Shaping an antibody Fv against a Metallibacterium RNA methyltransferase

How does a binder grip a surface where greasy, polar and charged groups lie side by side? The site on this RNA methyltransferase from Metallibacterium mixes all three across its strands and loops. Covering the nonpolar parts also strips water from their polar neighbours, which then need new partners.

Target sequence: MCLGIPMQVVHGDEWSALCLADGSQRRVHMALVGAQDAGTWLLVQQDTAREVLSAAQAREIKQALAGVAAALRGETDLARYFGDLGSAPPRAPGH

Starting Fv: VH: QVQLVQSGAEVKKPGSSVKVSCKASGYSLTDYVIEWVRQAPGQGLEWMGIIDLDADFIDYNQRFKGRVTITADESTSTAYMELSSLRSEDTAVYYCARSEVGYILRPDLWGQGTLVTVSS VL: DIVMTQTPLSLSVTPGQPASISCRSSQSVPEINGNYLLHWYLQKPGQSPQLLIYEASNRFSGVPDRFSGSGSGTDFTLKISRVEAEDVGVYYCMQISSSSNTFGQGTKLEIK

Computed backbone of the complex, before any changes:
Amino acid sequence: MCLGIPMQVVHGDEWSALCLADGSQRRVHMALVGAQDAGTWLLVQQDTAREVLSAAQAREIKQALAGVAAALRGETDLARYFGDLGSAPPRAPGH
Amino acid sequence: QVQLVQSGAEVKKPGSSVKVSCKASGYSLTDYVIEWVRQAPGQGLEWMGIIDLDADFIDYNQRFKGRVTITADESTSTAYMELSSLRSEDTAVYYCARSEVGYILRPDLWGQGTLVTVSS
Amino acid sequence: DIVMTQTPLSLSVTPGQPASISCRSSQSVPEINGNYLLHWYLQKPGQSPQLLIYEASNRFSGVPDRFSGSGSGTDFTLKISRVEAEDVGVYYCMQISSSSNTFGQGTKLEIK
Repeated sequence: MCLGIPMQVVHGDEWSALCLADGSQRRVHMALVGAQDAGTWLLVQQDTAREVLSAAQAREIKQALAGVAAALRGETDLARYFGDLGSAPPRAPGH
Repeated sequence: QVQLVQSGAEVKKPGSSVKVSCKASGYSLTDYVIEWVRQAPGQGLEWMGIIDLDADFIDYNQRFKGRVTITADESTSTAYMELSSLRSEDTAVYYCARSEVGYILRPDLWGQGTLVTVSS
Repeated sequence: DIVMTQTPLSLSVTPGQPASISCRSSQSVPEINGNYLLHWYLQKPGQSPQLLIYEASNRFSGVPDRFSGSGSGTDFTLKISRVEAEDVGVYYCMQISSSSNTFGQGTKLEIK
């Protein structure tokens, strides 16, 4: 189950664009949405732009994703209920 | 010292090609976007293209119509711009510049420039 | 393609006096988070361009506060509140769009 993430267009055309998310840039396939101006928000799933987002939609999705991340961090506190797991915190998200 | 150091001046004949190098020192080439800009004598700046090595992304000013090729070599921290089918109007100083990831394309560090003279 | 038109093309200023340089775009300049994607550069004699103002109004690190930028849509202005001898050179605006990055033709600033 792959969640879509909001990304902003940096530079590109109707086929591919360099897009920005927090801390990284990557190439995004644009065929489904076509060419978009720099700064346009896109919903990106598996390096493919699925739809154009408004700034408000992008903020809402980013906030929801942050809420999911916080909930997952709360699950790591369950180590106190399952013995010594608390001394080995979850592996940091992929580097 | 963070800097971009470019290869030396070149004199070329019409119809030939030139390859200008741009070596990044004091930082990793993959942390930045590299852009190429040229300036004909007594003229303004003209954008040529962009490479983001980490994102595997390259794009060109359409005005050069397949004459320009931009590449990079991570192992040497060096970007390259090759311009083919040279004409006298390609005589210019060629610059590389970097843009920080996290901002939309704002070149904040420029190489010293490479003069390419095209004459018969 | 987008055309960036600078005025004036040449400017001769008495030291200590203000200077103003205009940059007009043939199309609206893209905006991200309330910031226009337009930058200002100074190219001093014999040097590479250096960034002065980014996103229309933000001074780059180390740039004196006598430099300021403003504007919106298609019309942008760089102001120097009091020109100093070190400010001589050619000023360029640069706009960023998804398919092109374009410079103005330059404004040469000289001291009278």

All structures here are computed, and every verdict on binding comes from a prediction about the interface, not a measurement. Numbering runs sequentially along each chain. Binder residues are marked VH or VL, and unmarked residues belong to the target. Each variant is made from the template, the best design so far, and compared with it.

Q: VH Asp52, in CDR-H2, rests against Leu18 and hydrogen-bonds to Gln25. What does VH D52S do?

A: Predicted affinity increases, and the variant becomes the template. The serine only grazes Leu18 and gives up the hydrogen bond, but the backbone of VH Tyr103 now bonds to Gln25. A small neutral group may be easier to bury beside a leucine than a carboxylate is.

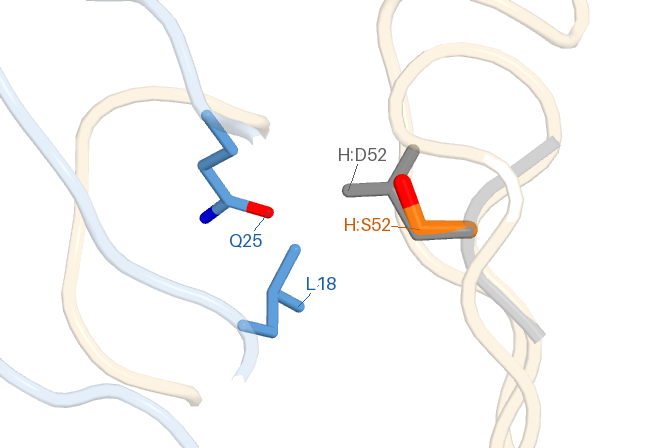
VH D52S near Leu18 and Gln25, with the old side chain gray, the new one orange and target residues blue. Throughout, dashed lines are the polar contacts of just the one model drawn; a bond that most other predictions lack is treated as absent in the text.

Q: VH Ala55 lies against Arg26, while VH Gly102, in CDR-H3, brushes Leu20, Gly23 and Gln25. How do VH A55D and G102R fare together?

A: The predicted effect is negative, so the template stands. The variant cannot be placed reliably on the target, leaving no contacts to show which substitution is responsible.

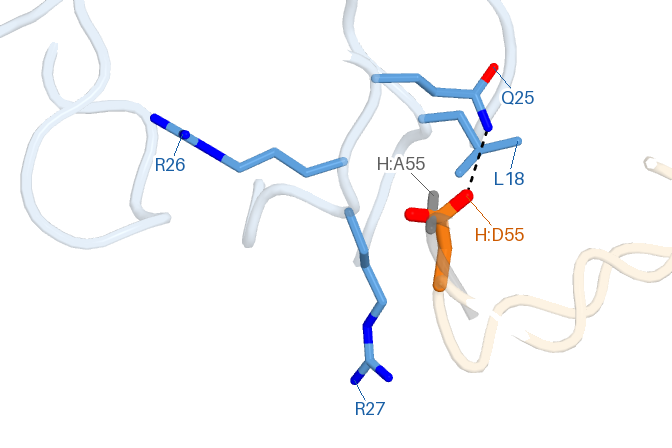
VH A55D with target Leu18, Gln25, Arg26 and Arg27.

Q: VH A55K puts a positive charge at the position touching Arg26. It comes with VL S99Q, at a CDR-L3 serine that skims His11 and Gly12. What follows?

A: The pair is predicted to be severely damaging and is dropped. No dependable pose emerges. Lysine could be repelled by Arg26 or simply lack room, but its effect cannot be separated from the glutamine's.

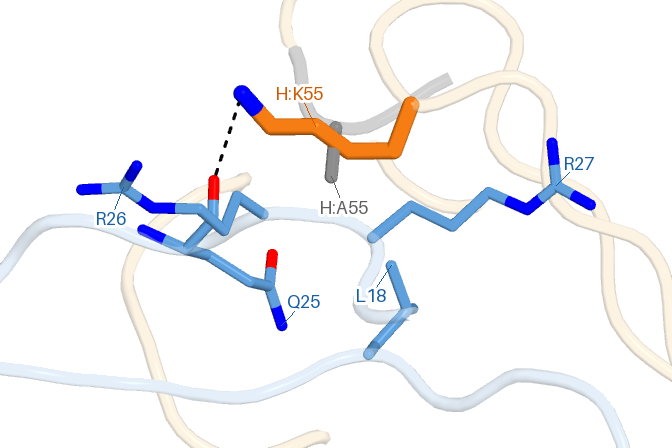
VH A55K beside target Arg26 and Arg27.

Q: In CDR-L1, VL Ile32 sits against Gly39, and VL Asn33 has no lasting contact with the target. What comes of VL I32V with N33T?

A: This variant is expected to be a stronger binder, and both substitutions are carried forward. Valine keeps the Gly39 contact, threonine has no steady partner, and VH Ile104 now reaches Gln8. The Fv may settle a little differently, though the local contacts do not explain the gain.

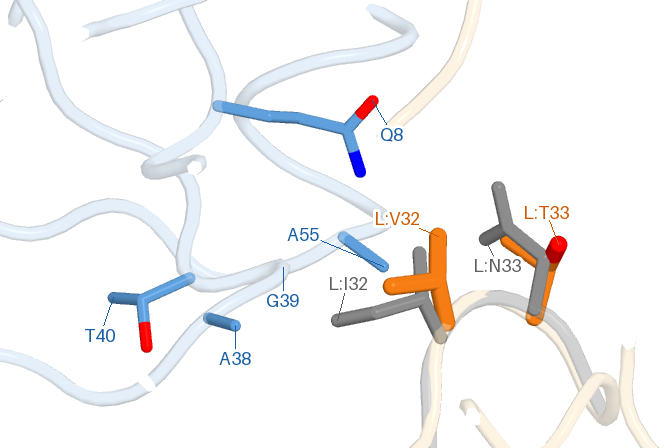
VL I32V and N33T with target Gln8, Ala38, Gly39 and Thr40.

Q: In this template, VH Ala55 still meets Arg26, and VH Gly102 lightly touches Leu20 and Gly23. What do VH A55D and G102R do here?

A: Predicted affinity decreases sharply, and neither is kept. The binding pose is again uncertain, so the altered CDR-L1 evidently does not rescue this pair.

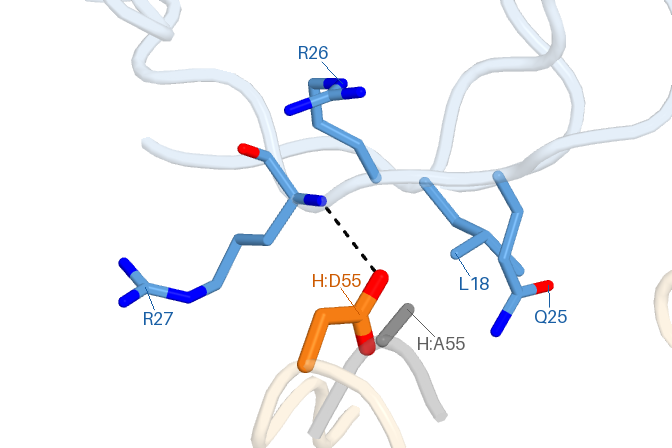
VH A55D near target Gln25, Arg26 and Arg27.

Q: Suppose VH A55D, at the Arg26 contact, is paired with VL T33N, which restores asparagine at a position with no steady target contact. What happens?

A: The predicted effect is strongly negative, and the template is unchanged. There is no trustworthy pose to inspect. Since VH Gly102 is intact this time, suspicion falls on the aspartate.

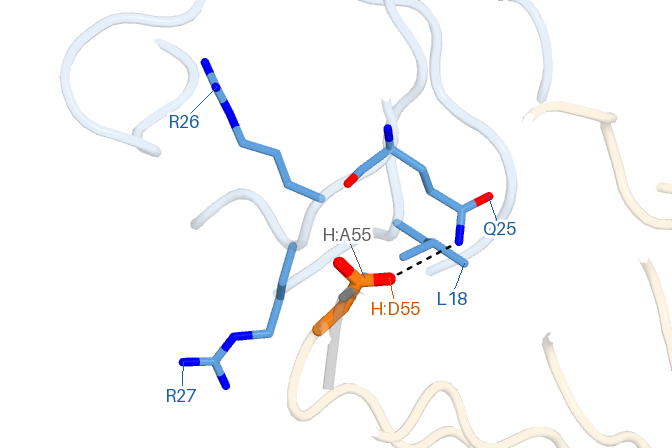
VH A55D and the neighbouring target residues Leu18 and Arg26.

Q: VL Ser98, in CDR-L3, hydrogen-bonds through its backbone to His11 and Gly12, bonds to the backbone of Gln36, and leans on Asp37. VL Ser100 just reaches His11. What is the effect of VL S98I with S100Q?

A: The variant is expected to be a weaker binder and is set aside. Isoleucine touches Gly12, Asp13, Ala35, Gln36 and Asp37 but makes none of the serine's hydrogen bonds, while the glutamine stays marginal. Broader packing probably fails to repay the lost polar bonds.

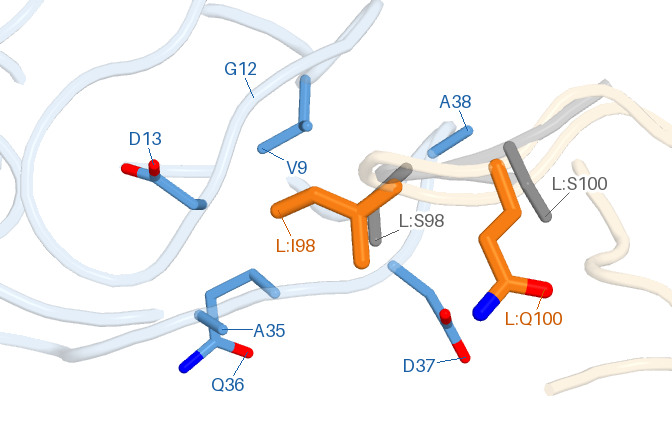
VL S98I and S100Q with target Gly12, Asp13, Gln36 and Asp37.

Q: VH Asp56 makes a backbone hydrogen bond to Arg27, and VL Val32 covers Gly39. VH D56E and VL V32L each add one carbon. How does the design respond?

A: Predicted affinity decreases greatly, so both are discarded. Glutamate retains the backbone bond, whereas leucine contacts Gln8 instead of Gly39. Valine and isoleucine both branch close to the backbone and both meet Gly39, so shape may matter there, although the longer glutamate could also be responsible.

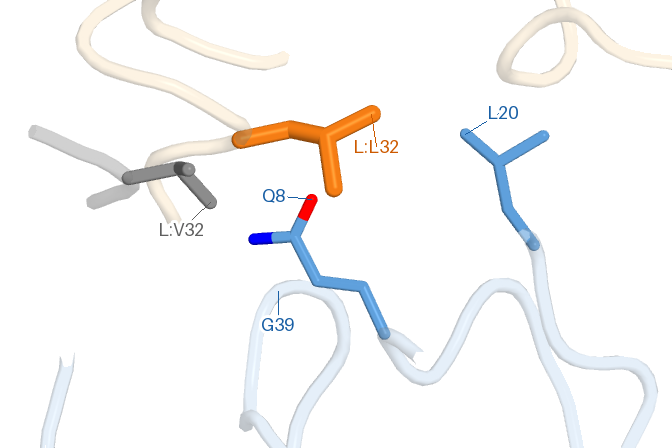
VL V32L among target Gln8, Leu20 and Gly39.

Q: What does VH A55D do alone, replacing the methyl group against Arg26 with a carboxylate?

A: It is predicted to be highly damaging and is not adopted. No reliable pose is found, but this substitution is now shown to be enough for the loss. An acid near an arginine does not guarantee a salt bridge: it may lack the room or geometry to make up for shedding its water.

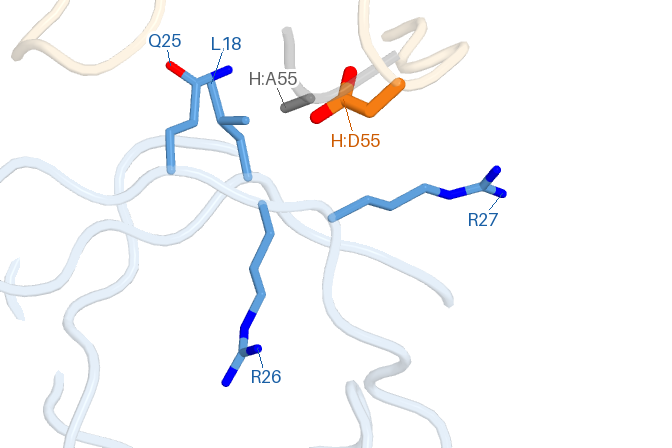
VH A55D shown with target Arg26 and its neighbours Gln25 and Arg27.

Q: In CDR-L3, VL Ser97 has only glancing contact with Val10, His11 and Ala38, as VL Ser99 does with His11 and Gly12. What do VL S97R and S99I bring?

A: The pair is predicted to be advantageous and joins the template. Arginine forms a salt bridge with Asp37, while isoleucine still only skims His11 and Gly12. The new charge pair is a plausible reason, though neither substitution is tested alone.

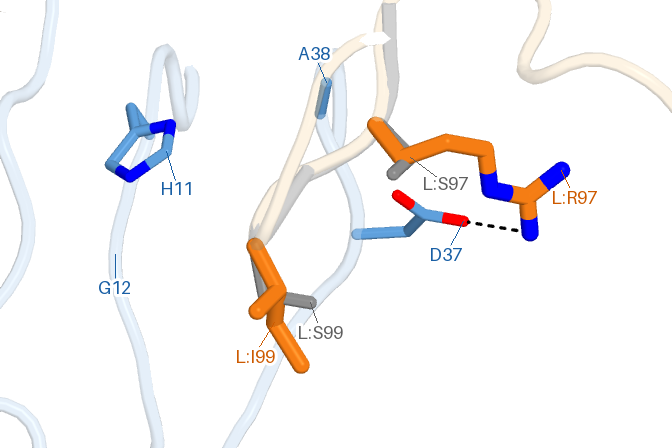
VL S97R and S99I with target His11, Gly12, Asp37 and Ala38.

Q: With CDR-L3 changed, what results from VH A55D at the Arg26 contact, plus VL T33N at a threonine with no steady target partner?

A: A much weaker binder is expected, and the template stays. The complex cannot be modelled with confidence, which suggests that the added salt bridge does not offset these substitutions.

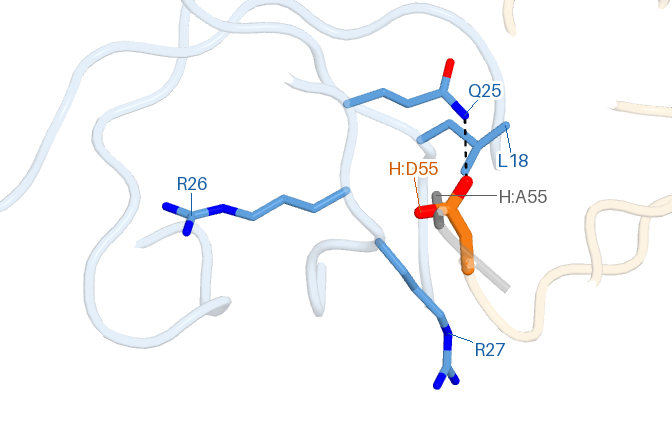
VH A55D in the vicinity of target Leu18, Arg26 and Arg27.

Q: On the same template, VH Ala55 contacts Arg26, and VH Gly102 grazes Leu20 and Gly23. Where do VH A55D and G102R lead?

A: Predicted affinity decreases steeply, and the pair is rejected. The pose is unresolved. Because the aspartate is harmful alone, this says little about arginine in CDR-H3.

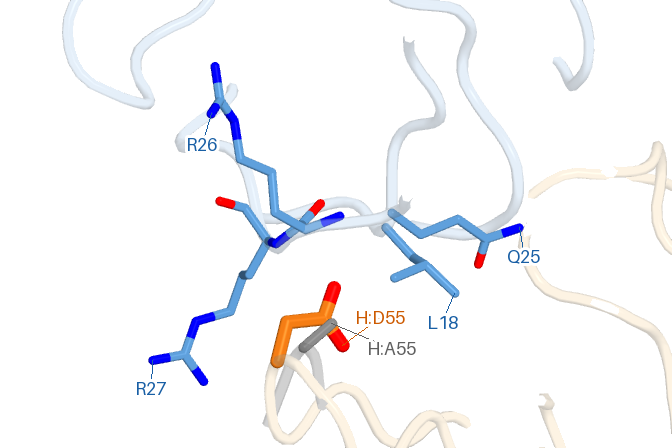
VH A55D, with the variant laid onto the earlier design's pose, near target Arg26 and Arg27.

Q: VL I99S returns serine to a position that lightly meets His11 and Gly12. What if it accompanies VH A55D, at the alanine against Arg26?

A: The predicted effect is heavily negative, so VH Ala55 and VL Ile99 remain. No credible pose is available. The aspartate probably dominates, masking whatever the isoleucine contributes.

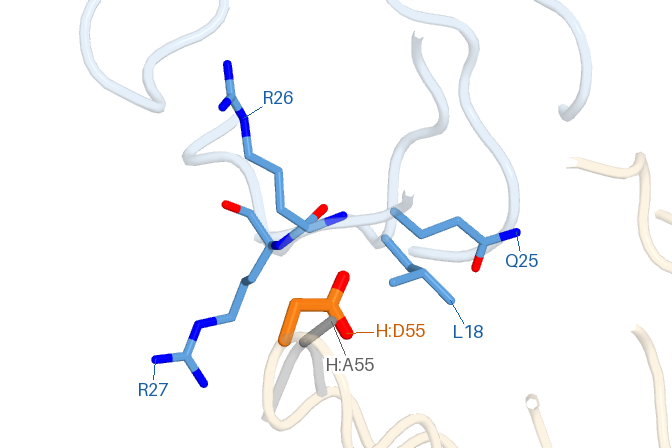
VH A55D superposed on the earlier design's pose, with target Gln25 and Arg26.

Q: How does this template take VH A55D at the Arg26 contact with no accompanying substitution?

A: The variant is expected to bind far more weakly and is dropped, again without a reliable pose. Aspartate alone has now been costly on two templates, consistent with a position that suits a small, uncharged side chain.

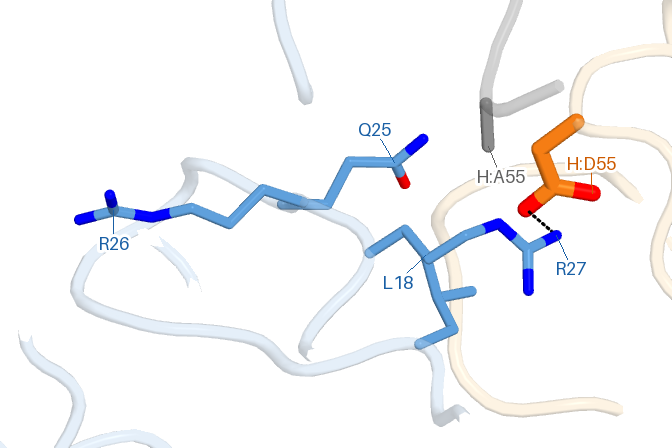
VH A55D alongside target Leu18, Gln25 and Arg26.

Q: VH Asp54, in CDR-H2, scarcely reaches Gln25, and VL Leu37, in CDR-L1, rests on Ala38. What happens with VH D54K and VL L37F?

A: Together they are predicted to be very damaging, and neither is retained. Lysine finds no steady partner, while phenylalanine covers Ala38 and Gly39. VL Pro30 gains contact with Ala38, and VL Arg97 a backbone bond to His11. However, VH Ser52 leaves Leu18, VH Ile104 leaves Gln8, and VH Val101 loses its backbone bond to Gln25. Either substitution might shift the Fv toward VL at the expense of VH.

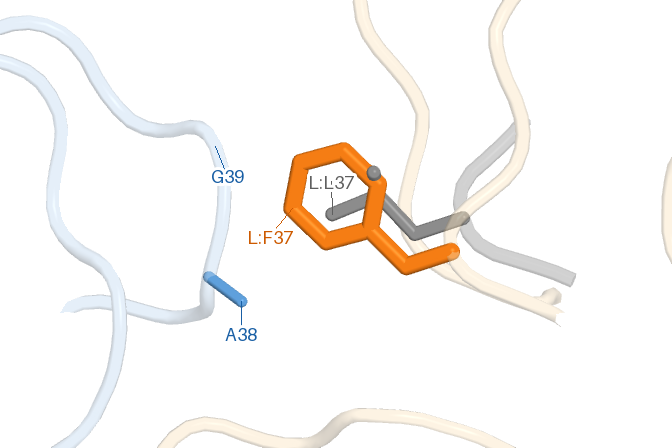
VL L37F next to target Ala38 and Gly39.

Q: VH Tyr103, in CDR-H3, hydrogen-bonds to Gln25 through its backbone. What does VH Y103K do?

A: Predicted affinity decreases markedly, so tyrosine stays. Lysine only brushes Leu20 and Gln25, and the backbone bonds to Gln25 from this position and VH Val101 disappear. VH Ile50 and VH Ser52 lose His11 and Leu18 respectively, and VH Asp59 comes near the like-charged Asp13. New contacts from VH Ile104 to Leu20 and VL Arg97 to His11 do not compensate. The ring may hold the loop in shape, so a side chain can matter even when the backbone makes the bond.

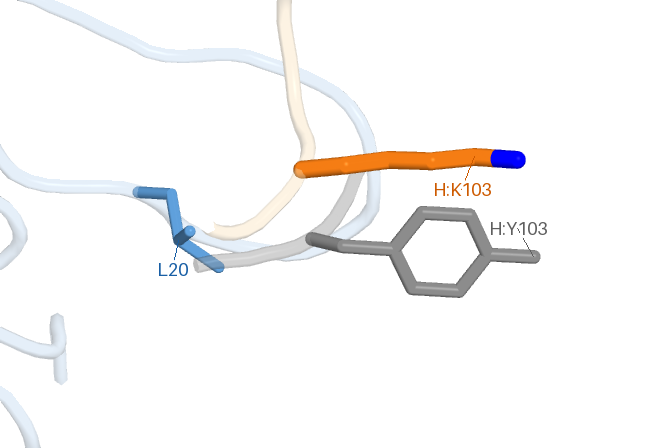
VH Y103K with target Leu20.

Q: VH Asp56 holds Arg27 by a backbone hydrogen bond and a salt bridge. VL Ser98 hydrogen-bonds to His11, Gly12, Gln36 and Asp37. How do VH D56Q and VL S98R fare?

A: The predicted effect is negative, and the template is kept. Glutamine makes only faint contact with Arg27. Arginine keeps the bonds to His11 and Gly12, lies along Ala35 to Asp37 and forms a salt bridge with Asp37, but lacks the serine's hydrogen bonds to Gln36 and Asp37. The losses at the two positions probably outweigh a second positive partner for Asp37.

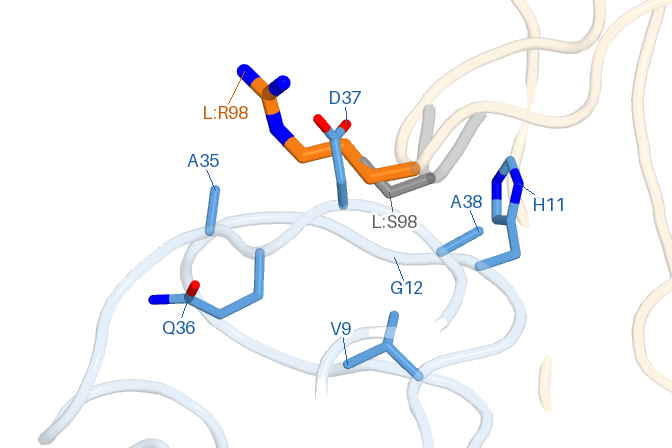
VL S98R with target His11, Gly12, Gln36 and Asp37.

The best design overall carries VH D52S with VL I32V, N33T, S97R and S99I. It is expected to be a much stronger binder than the starting Fv, and its interface is modelled with moderate confidence.

Final Fv: VH: QVQLVQSGAEVKKPGSSVKVSCKASGYSLTDYVIEWVRQAPGQGLEWMGIISLDADFIDYNQRFKGRVTITADESTSTAYMELSSLRSEDTAVYYCARSEVGYILRPDLWGQGTLVTVSS VL: DIVMTQTPLSLSVTPGQPASISCRSSQSVPEVTGNYLLHWYLQKPGQSPQLLIYEASNRFSGVPDRFSGSGSGTDFTLKISRVEAEDVGVYYCMQIRSISNTFGQGTKLEIK

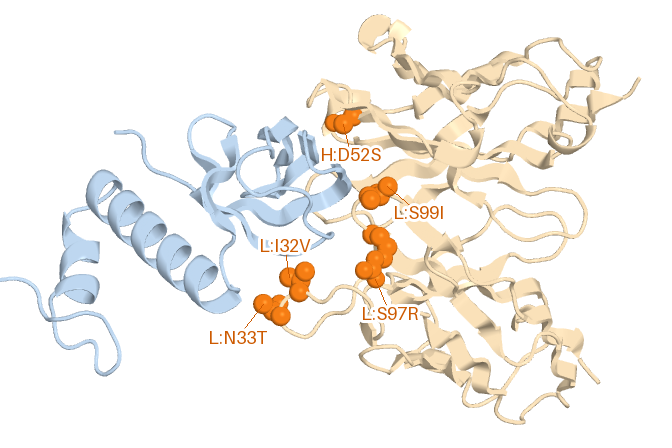
The whole final complex, with the target pale blue, the binder pale orange and side chains that differ from the start as orange spheres.

So what does this target want? The predictions favor nonpolar cover over its strands. VH Phe57 spans His11, Ala17, Leu18 and Arg27, VH Trp47 and VH Ile50 meet His11, and VH Ile104 and VH Leu105 cover Val10, while VH Asp59 adds a hydrogen bond to His11. These positions are never varied, so their roles rest on modelled contacts alone.

Around that core, the predictions favor small neutral residues at VH Ser52 and VH Ala55, a short acid at VH Asp56 facing Arg27, and VH Tyr103 in a loop whose backbone bonds to Gln25. On the other chain, they favor VL Arg97 paired with Asp37, the small hydrogen-bonding VL Ser98, and aliphatic VL Val32 and VL Leu37 against Gly39 and Ala38. Several of these preferences come from paired substitutions and remain tentative.

The clearest things to avoid are aspartate in place of VH Ala55 and lysine in place of VH Tyr103. More generally, the predictions disfavor variants whose larger side chains gain contact while existing hydrogen bonds are lost.